# Designing a minibinder against a bacterial tyrosine phosphatase domain

The target is a bacterial tyrosine specific protein phosphatases domain-containing protein.

Target sequence: MNGDKDLSLRWLIPEKIAASHLPSEEDLKEWKRLGINSIVNLLDGWHGKTVAKWERFYGFKVLHVEIEDMSVPTFDELLYIVRWIKSEIEAKRKIIVHCYAGIGRTGTILTAYLLLNGKSLNQALNMAKKIGSLPQSFSQLKMLESLEKMIIEGKVEL

Starting binder: PRSIFIKIQIDLLKAILRMPNLSKKKKKAVARFKRIVKEAAEKGDIDEDKFDKQLDEILEKIQSD

Structure prediction before any mutation:
């Protein structure tokens, strides 16, 4: 209905990090045109592996970490992903995070990124909500609550 | 689900066939693979390991001189 609802990219931080649903070939071509260089692909299973191969074929640097729908990464995987994103941004690269729908798994990673960059959980969730990429499951929210607690207690940082 | 991922694979292979400067030999290989994938998908009979191997071979072939 709306003319802008075919857009795949929702920018959490302009020119740095965006969320997307599963990309089409046209999406990959457009992302290259926009100067996007790096992808975090959260799709699990055979489909996730295949999509990652195509993303690399189109010239993207791809971090592929399989997360089942409605589930969470391990805590080590979560930290690795967020540190990878930080490293890419420090290298002046623009990053897309996607799963299938670009909502729950994507939102979990984006919210974790915001927490580890100094936002409160409420602030981070509000920012994720504005771009339509909120965590969707209890396990996703519980992991993010635990992460916030650990950050406040000084047990984890970037 | 599985059918939308297969459609995406087929659409990507179609896009490869439209690339300028792709040799006739490479076009034939990509077209043959696309046909095989489409037929296997219609039968509901995708062998994931075989697909992965064949895709790797096609992508490597396209990227070589």
């Amino acid at each position: 209905m709306n003319g802008d609802k075919d857009l795949s990219l929702r920018w959490l931080i302009p020119e740095k990090i965006a969320a997307s649903h599963l990309p089409s070939e046209e999406d990959l071509k457009e992302w290259k045109r926009l100067g996007i260089n790096s992808i975090v692909n959260l799709l699990d299973g055979w489909h996730g592996k295949t999509v990652a191969k195509w993303e690399r074929f189109y010239g993207f640097k791809v971090l592929h970490v399989e997360i089942e729908d409605m589930s969470v990464p391990t805590f080590d995987e979560l930290l690795y992903i967020v540190r990878w994103i930080k490293s890419e941004i420090e290298a002046k690269r623009k990053i897309i995070v996607h799963c299938y729908a670009g909502i729950g798994r994507t939102g979990t990673i984006l919210t974790a990124y915001l927490l580890l960059n100094g936002k409160s959980l409420n602030q981070a969730l509000n920012m994720a909500k504005k771009i339509g990429s909120l965590p969707q499951s209890f396990s996703q929210l519980k992991m993010l609550e635990s992460l916030e607690k650990m950050i406040i207690e000084g047990k984890v940082e970037l | 689900p599985r059918s939308i991922f297969i459609k995406i694979q087929i659409d990507l292979l179609k896009a490869i066939l439209r690339m300028p400067n792709l040799s006739k030999k490479k076009k034939k290989a990509v077209a043959r693979f696309k046909r095989i994938v489409k037929e296997a998908a219609e039968k509901g009979d995708i062998d994931e390991d075989k697909f992965d191997k064949q895709l790797d071979e096609i992508l490597e072939k396209i990227q070589s001189d």

Every structure and outcome here is a computed prediction, and none has been tested by experiment.

## Helix 1 and its neighbors in helix 3

If the binder takes on Ile6Thr/Ile8Lys/Leu55Tyr, its engagement with the target is predicted to be impaired. In the parent, here the starting binder, Ile6, Ile8 and Leu55 rest on the target's Trp46, Leu22 and Trp54, respectively. The variant cannot be placed reliably. Three greasy contacts become more polar at once, which may be the trouble, and the parent stays.

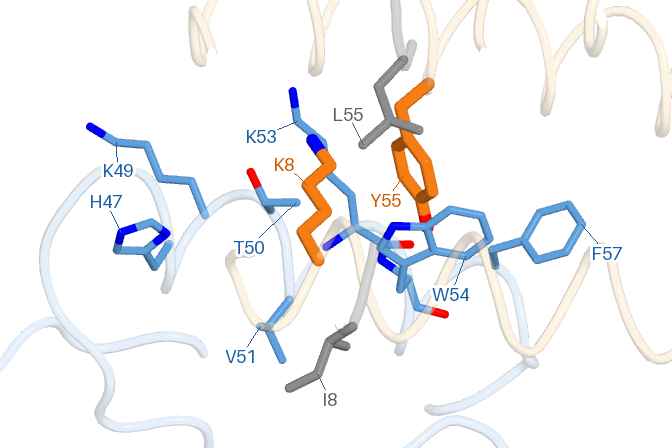
Leu55Tyr and Ile8Lys laid onto the parent's pose near the target's Thr50, Val51, Lys53 and Trp54, with old side chains gray, new ones orange and target residues blue. Dashes in these pictures mark polar contacts in a single prediction; the text counts only contacts that most of the models share.

The predicted effect of Phe5Gln/Ala15Lys/Phe51Met on affinity is detrimental. The parent's Phe5 sits among the target's Leu22, Leu43, His47, Val51 and Tyr100, while Ala15 touches target Glu25 and Phe51 lies against target Trp46 and Thr50. No convincing complex emerges. Putting a polar amide in that largely hydrophobic niche is a plausible cost, though the three mutations cannot be separated.

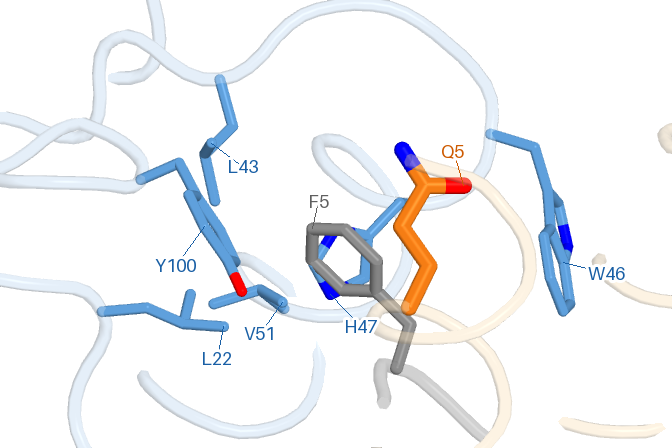
Phe5Gln with the target's Leu22, Leu43, Trp46, His47, Val51 and Tyr100.

Leu12Phe, in helix 1, appears beneficial to predicted binding. Leucine meets the target's Glu25, Trp54 and Tyr58; phenylalanine keeps these and also reaches Ser24 and Leu28. The binder's Gln9 adds a hydrogen bond to target Thr50. The broad ring seems to fill this aromatic-lined site better, and this design becomes the parent.

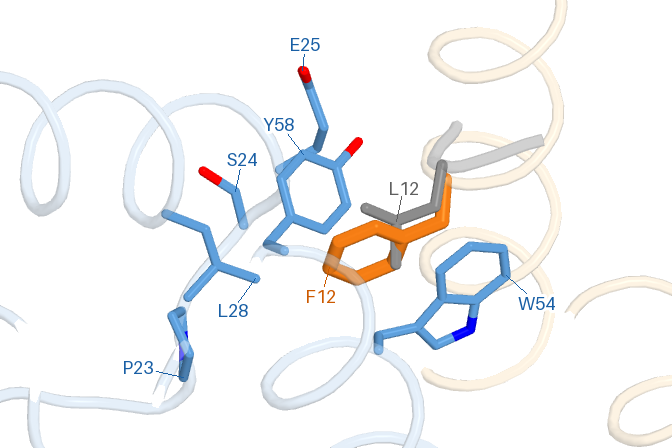
Leu12Phe with the target's Ser24, Glu25, Leu28, Trp54 and Tyr58.

The Ile8Val variant is predicted to bind the target far more avidly than the parent. Isoleucine leans on the target's Leu22, whereas valine, a methylene shorter, only grazes it. Over in helix 3, the binder's Asp52 regains the salt bridge to target Lys53 seen at the start. Less bulk may let the helices seat better, although the contacts hardly explain so large a gain. Val8 is carried forward.

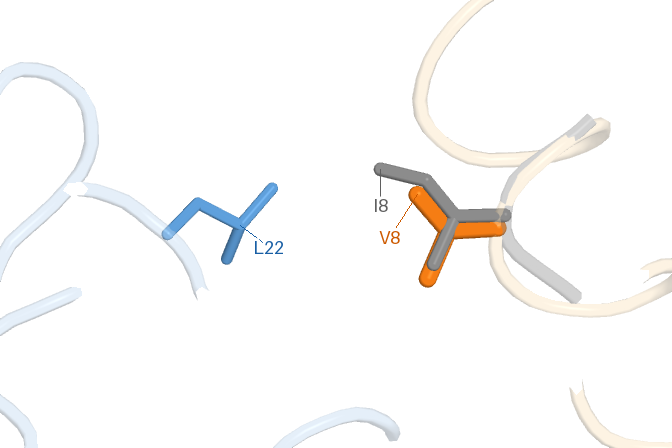
Ile8Val beside the target's Leu22.

Ile16Leu gives a worse binder in the model. Both isomers lie against the target's Trp54 and Phe57, so the contacts offer no explanation. Perhaps isoleucine's branching fits these rings more closely. The parent keeps Ile16.

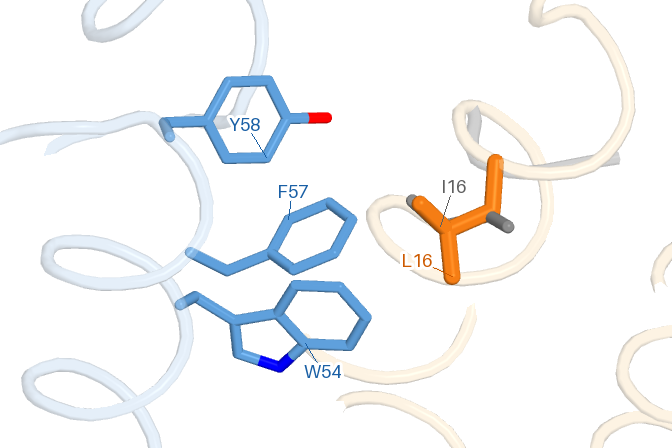
Ile16Leu with the target's Trp54, Phe57 and Tyr58.

If the binder takes on Ile4Leu/Gln9Met/Ala15Ser, its engagement is expected to be enhanced. Ile4 only brushes the target's Tyr100, but Leu4 settles against both Tyr100 and His47. Met9 gives up glutamine's hydrogen bonds to target Thr50 and Trp54, keeping a faint touch on Thr50. Ser15 keeps alanine's contact with target Glu25, meets Trp54, and uses its hydroxyl to hydrogen-bond with Glu25 and Tyr58.

The pose shifts too. The binder's Phe5 leaves target Leu22 and Tyr100 and gains Trp46, Val8 moves onto target Thr50 and Val51, and Phe12 loses target Glu25. The benefit may come from this reseating as much as from any one side chain, and all three mutations enter the parent.

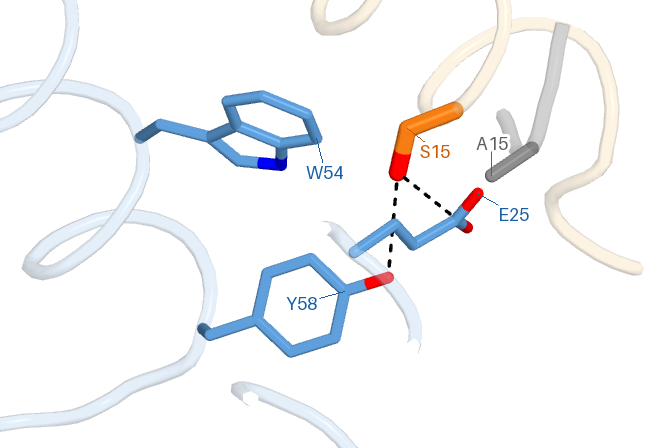
Ala15Ser with the target's Glu25, Trp54 and Tyr58.

## Helix 3 and the target's Phe57 and Trp46

The computed effect of Leu59Trp on affinity is detrimental. Tryptophan rests on the target's Phe57, as leucine does, but the binder's Ile62 loses its hold on that ring. Binder Ser15 also trades its contacts with target Glu25 and Tyr58 for a hydrogen bond to Trp54. The bulky indole probably disturbs the fit around it, and Leu59 stays.

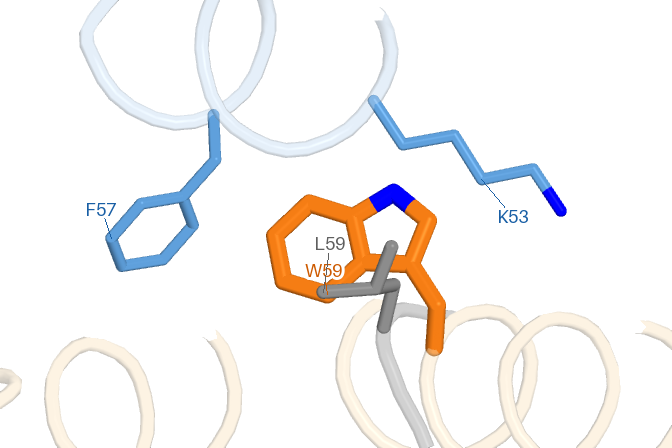
Leu59Trp with the target's Lys53 and Phe57.

Val8Ile/Glu48Asp/Asp56Glu appears severely detrimental to predicted binding. In the parent, Val8 sits on the target's Thr50 and Val51, Glu48 on Trp46, and Asp56 pairs with Lys53. The variant finds no dependable binding mode, although every charge is conserved. Restoring isoleucine undoes an earlier gain and may crowd the site, but the altered reach of the two acids could matter as well.

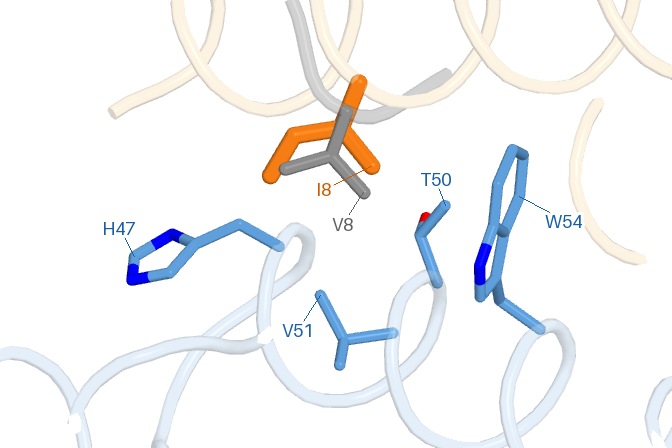
Val8Ile with the target's His47, Thr50, Val51 and Trp54.

The Leu22Val/Glu48Pro/Asp49Glu variant is expected to bind more avidly than the parent. The binder's loop position 22 has no lasting target contact with either residue. Positions 48 and 49 lie against the target's Trp46 before and after; proline offers the indole a nonpolar ring, and glutamate a longer aliphatic stem, either of which could help.

Elsewhere, the binder's Met9 settles onto target Thr50 and Met19 onto target Tyr58, while Ser15 swaps its hydrogen bonds with target Glu25 and Tyr58 for one with Trp54. The three mutations are carried forward together.

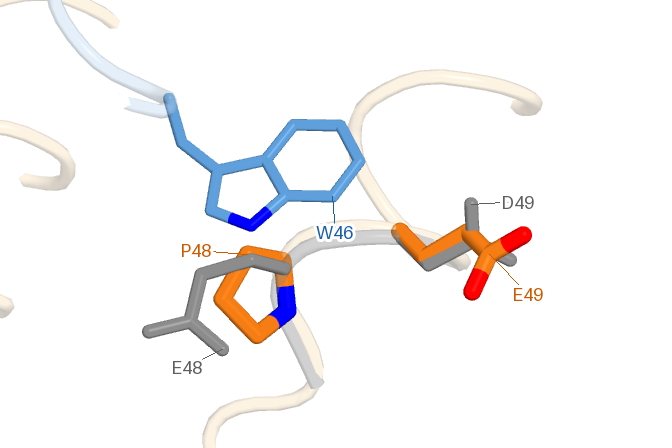
Glu48Pro and Asp49Glu beside the target's Trp46.

## The face over the target's Trp54

Lys7Ala/Asp11Ala/Gln63Asn yields a much worse binder by prediction. Position 7 has no stable contact either way. Ala11 loses the contact that Asp11 makes with the target's Trp54, and Asn63 scarcely reaches Phe57, where Gln63 lies. The pose shifts, and the binder's Met9 comes off target Thr50. The shorter side chains seem to leave the target's rings less well covered, and the parent stands.

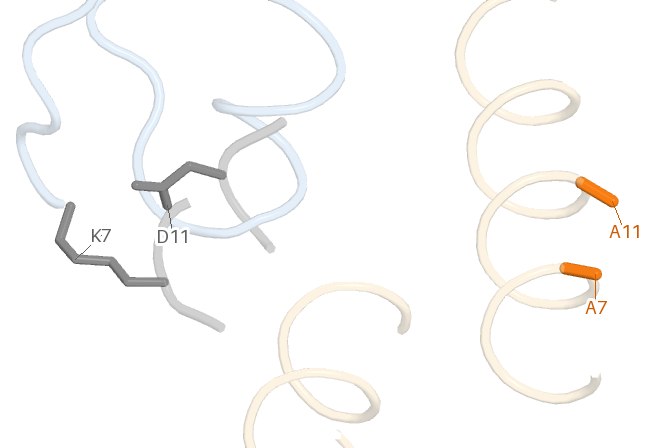
Asp11Ala and Lys7Ala, with the parent laid onto the new pose and no target residue near enough to draw.

If the binder takes on Phe12Met/Pro48Ser/Asp52Tyr, its engagement is predicted to be badly impaired. The parent's Phe12 now lies against the target's Lys53, Trp54 and Phe57. Pro48 and Asp52 both touch target Trp46, and Asp52 pairs with Lys53. The variant has no trustworthy pose. It removes a central aromatic ring, the proline and a salt-bridging charge together, so the blame cannot be apportioned.

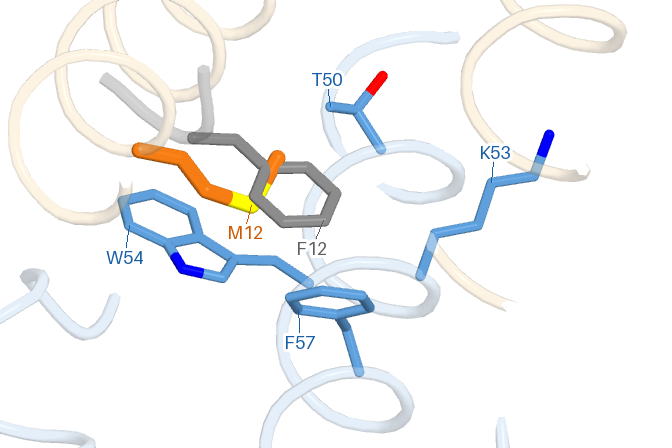
Phe12Met laid onto the parent's pose, with the target's Thr50, Lys53, Trp54 and Phe57.

The expected effect of Phe5Asn/Val8Pro/Asp11Ser on affinity is strongly detrimental. Asn5 only skims the target's Trp46 and His47, which phenylalanine covers. Pro8 keeps target Val51 but exchanges Thr50 for His47, and Ser11 still touches target Trp54.

The binder's Ile6, Met9 and Ile46 move onto target Trp46, but its Glu49 leaves that ring and its Leu4 loses target His47 and Tyr100. Proline lacks the backbone NH a helix needs, so distortion of helix 1 may compound the loss of the phenyl ring. None of the three is kept.

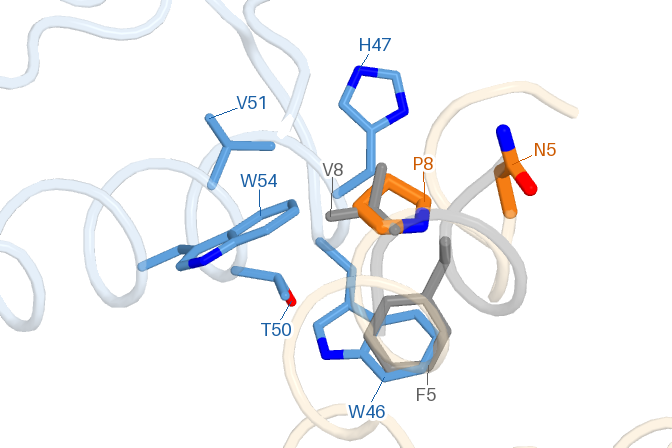
Val8Pro and Phe5Asn with the target's Trp46, His47, Thr50, Val51 and Trp54.

## The loop and the C-terminus

Met19Glu appears highly detrimental to modelled binding. From the loop after helix 1, methionine lies across the target's Phe57 and Tyr58; with glutamate, the binder's placement becomes uncertain. A flexible thioether suits aromatic faces, whereas a carboxylate would have to shed water with little in return. This single mutation suggests that the loop supplies a real hydrophobic contact, and Met19 stays.

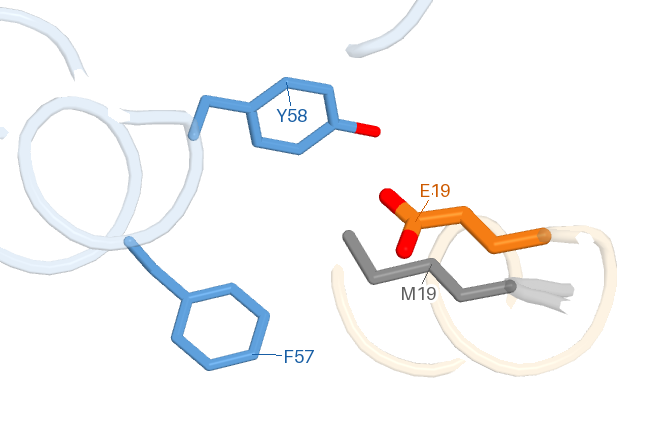
Met19Glu laid onto the parent's pose, beside the target's Phe57 and Tyr58.

The Asp65Asn variant is predicted to bind far less avidly than the parent. Neither side chain holds a contact with the target from this C-terminal position, yet the binder adopts a different pose. Removing a charge could act at a distance, but the contacts do not explain the result. The parent keeps Asp65.

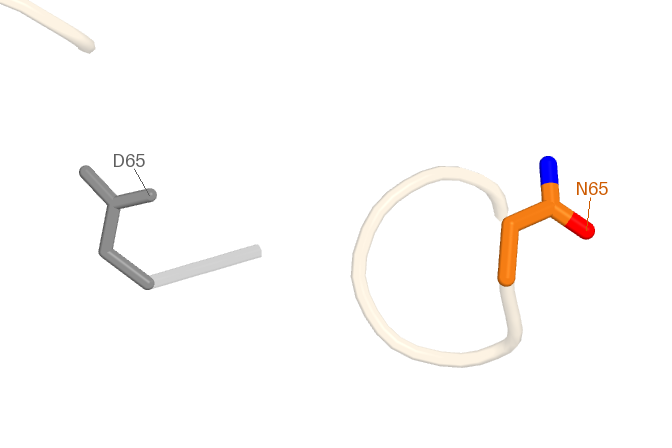
Asp65Asn, with the parent laid onto the new pose and no target residue within drawing range.

## Both helices along the target's Trp46 to Phe57 ridge

Phe5Leu/Val8Leu/Phe12Leu makes a much worse binder, as computed. In the parent these positions form a stripe along helix 1, running from the target's Trp46 and His47, over Thr50 and Val51, to Lys53, Trp54 and Phe57. With leucine at all three, no clear pose is found. The stripe remains hydrophobic, so shape presumably matters: the earlier single mutations also favor a ring at 12 and less bulk at 8.

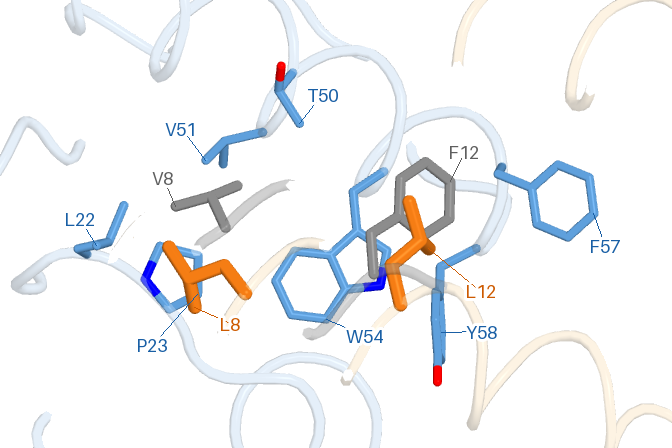
Phe12Leu and Val8Leu with target residues including Thr50, Val51, Trp54, Phe57 and Tyr58.

If the binder takes on Phe5Glu/Met9Asp/Ile62Val, its engagement is expected to be greatly impaired. The parent's Phe5 covers the target's Trp46 and His47, Met9 rests on Thr50, and Ile62 on Phe57. The variant does not dock convincingly. Burying two carboxylates in place of nonpolar side chains is probably costly, though the shortening at 62 may also contribute.

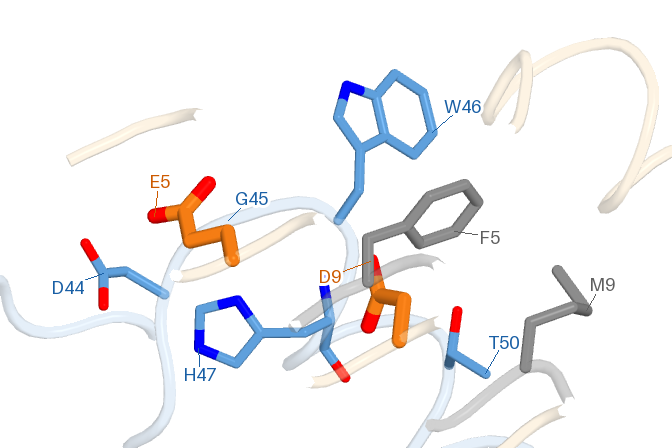
Phe5Glu and Met9Asp laid onto the parent's pose, near the target's Asp44, Trp46, His47 and Thr50.

The predicted effect of Ile62Val alone on affinity is strongly detrimental. Isoleucine reaches the target's Phe57, while valine keeps no consistent contact and the binder takes up another pose. That extra carbon seems to help pin the end of helix 3, so Ile62 stays. It also means the preceding loss cannot simply be charged to the two acids.

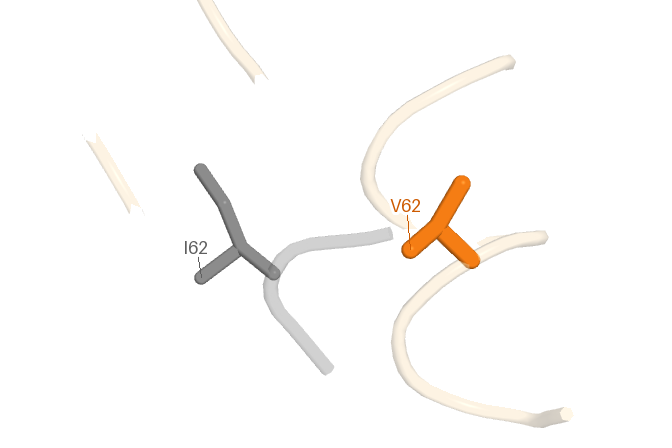
Ile62Val, with the parent laid onto the new pose and no target residue close enough to show.

Asp56Leu appears very detrimental to computed binding. Aspartate forms a salt bridge from helix 3 to the target's Lys53, which leucine cannot do, and the modelled complex loses its definition. The charge pair probably helps hold this helix in register. The parent is unchanged.

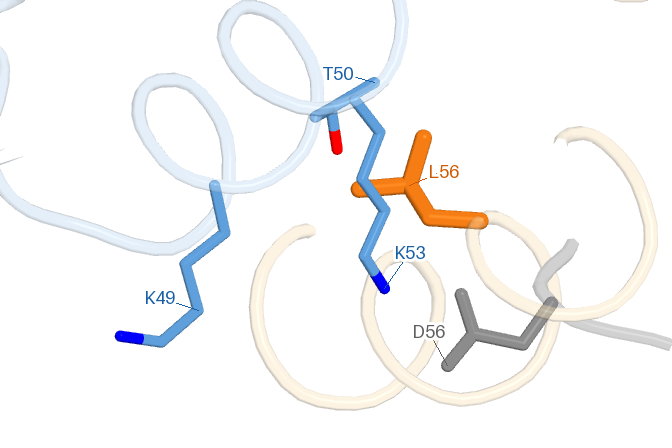
Asp56Leu laid onto the parent's pose, with the target's Lys49, Thr50 and Lys53.

The Met9Arg/Leu55Met/Ile62Leu variant is expected to bind much less avidly than the parent. There, Met9 lies on the target's Thr50, Leu55 lightly touches Thr50 and Lys53, and Ile62 meets Phe57. No reliable arrangement emerges for the variant. Arginine may be unwelcome near the target's lysines, and leucine may not reproduce isoleucine's fit, but neither is tested alone.

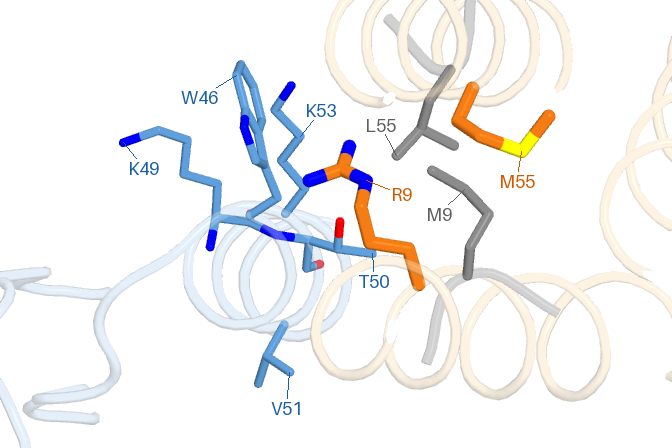
Met9Arg and Leu55Met laid onto the parent's pose, with the target's Trp46, Lys49, Thr50, Val51 and Lys53.

## What this target wants from a binder

The best design carries Ile4Leu/Ile8Val/Gln9Met/Leu12Phe/Ala15Ser/Leu22Val/Glu48Pro/Asp49Glu. It is predicted to bind far better than the starting binder, with a confidently modelled interface.

Final binder: PRSLFIKVMIDFLKSILRMPNVSKKKKKAVARFKRIVKEAAEKGDIDPEKFDKQLDEILEKIQSD

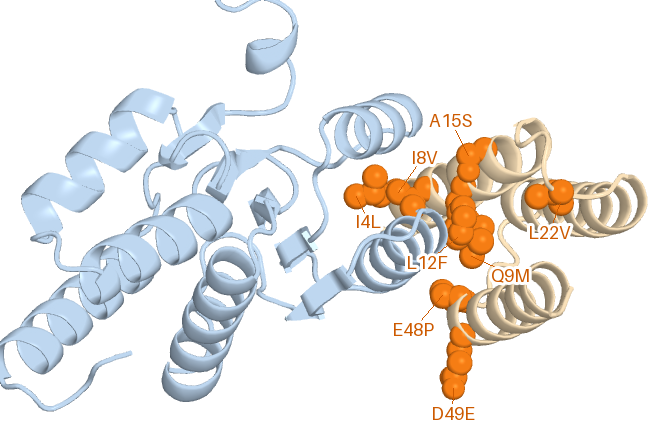
The whole final complex, with the target pale blue, the binder pale orange and the side chains that differ from the start as orange spheres.

The predictions favor a closely fitted, mostly nonpolar face over the target's exposed aromatic rings. In helix 1, the clearest preferences are phenylalanine at 12, which ends up against target Lys53, Trp54 and Phe57, and a compact valine at 8, over target Thr50 and Val51. The binder's Phe5 covers target Trp46 and His47, and every design replacing it fares worse, though always alongside other mutations. Around target Phe57, the models prefer the binder's own Ile16, Met19, Leu59 and Ile62 to the substitutes tried.

The binder's Leu4, Met9 and Ser15 are supported only as a group, as are Val22, Pro48 and Glu49, the last two lying on target Trp46. Charge seems best placed where it has a partner: binder Asp52 and Asp56 pair with target Lys53, and binder Arg18 with target Glu25. Of these, only Asp56 is tested alone.

The predictions argue against a carboxylate at binder position 19, extra bulk at 8 or 59, a shorter side chain at 62, and removing the acid at 56 or, for unclear reasons, at 65. Against this surface, even conservative swaps can be costly in the models, so shape deserves as much care as hydrophobicity.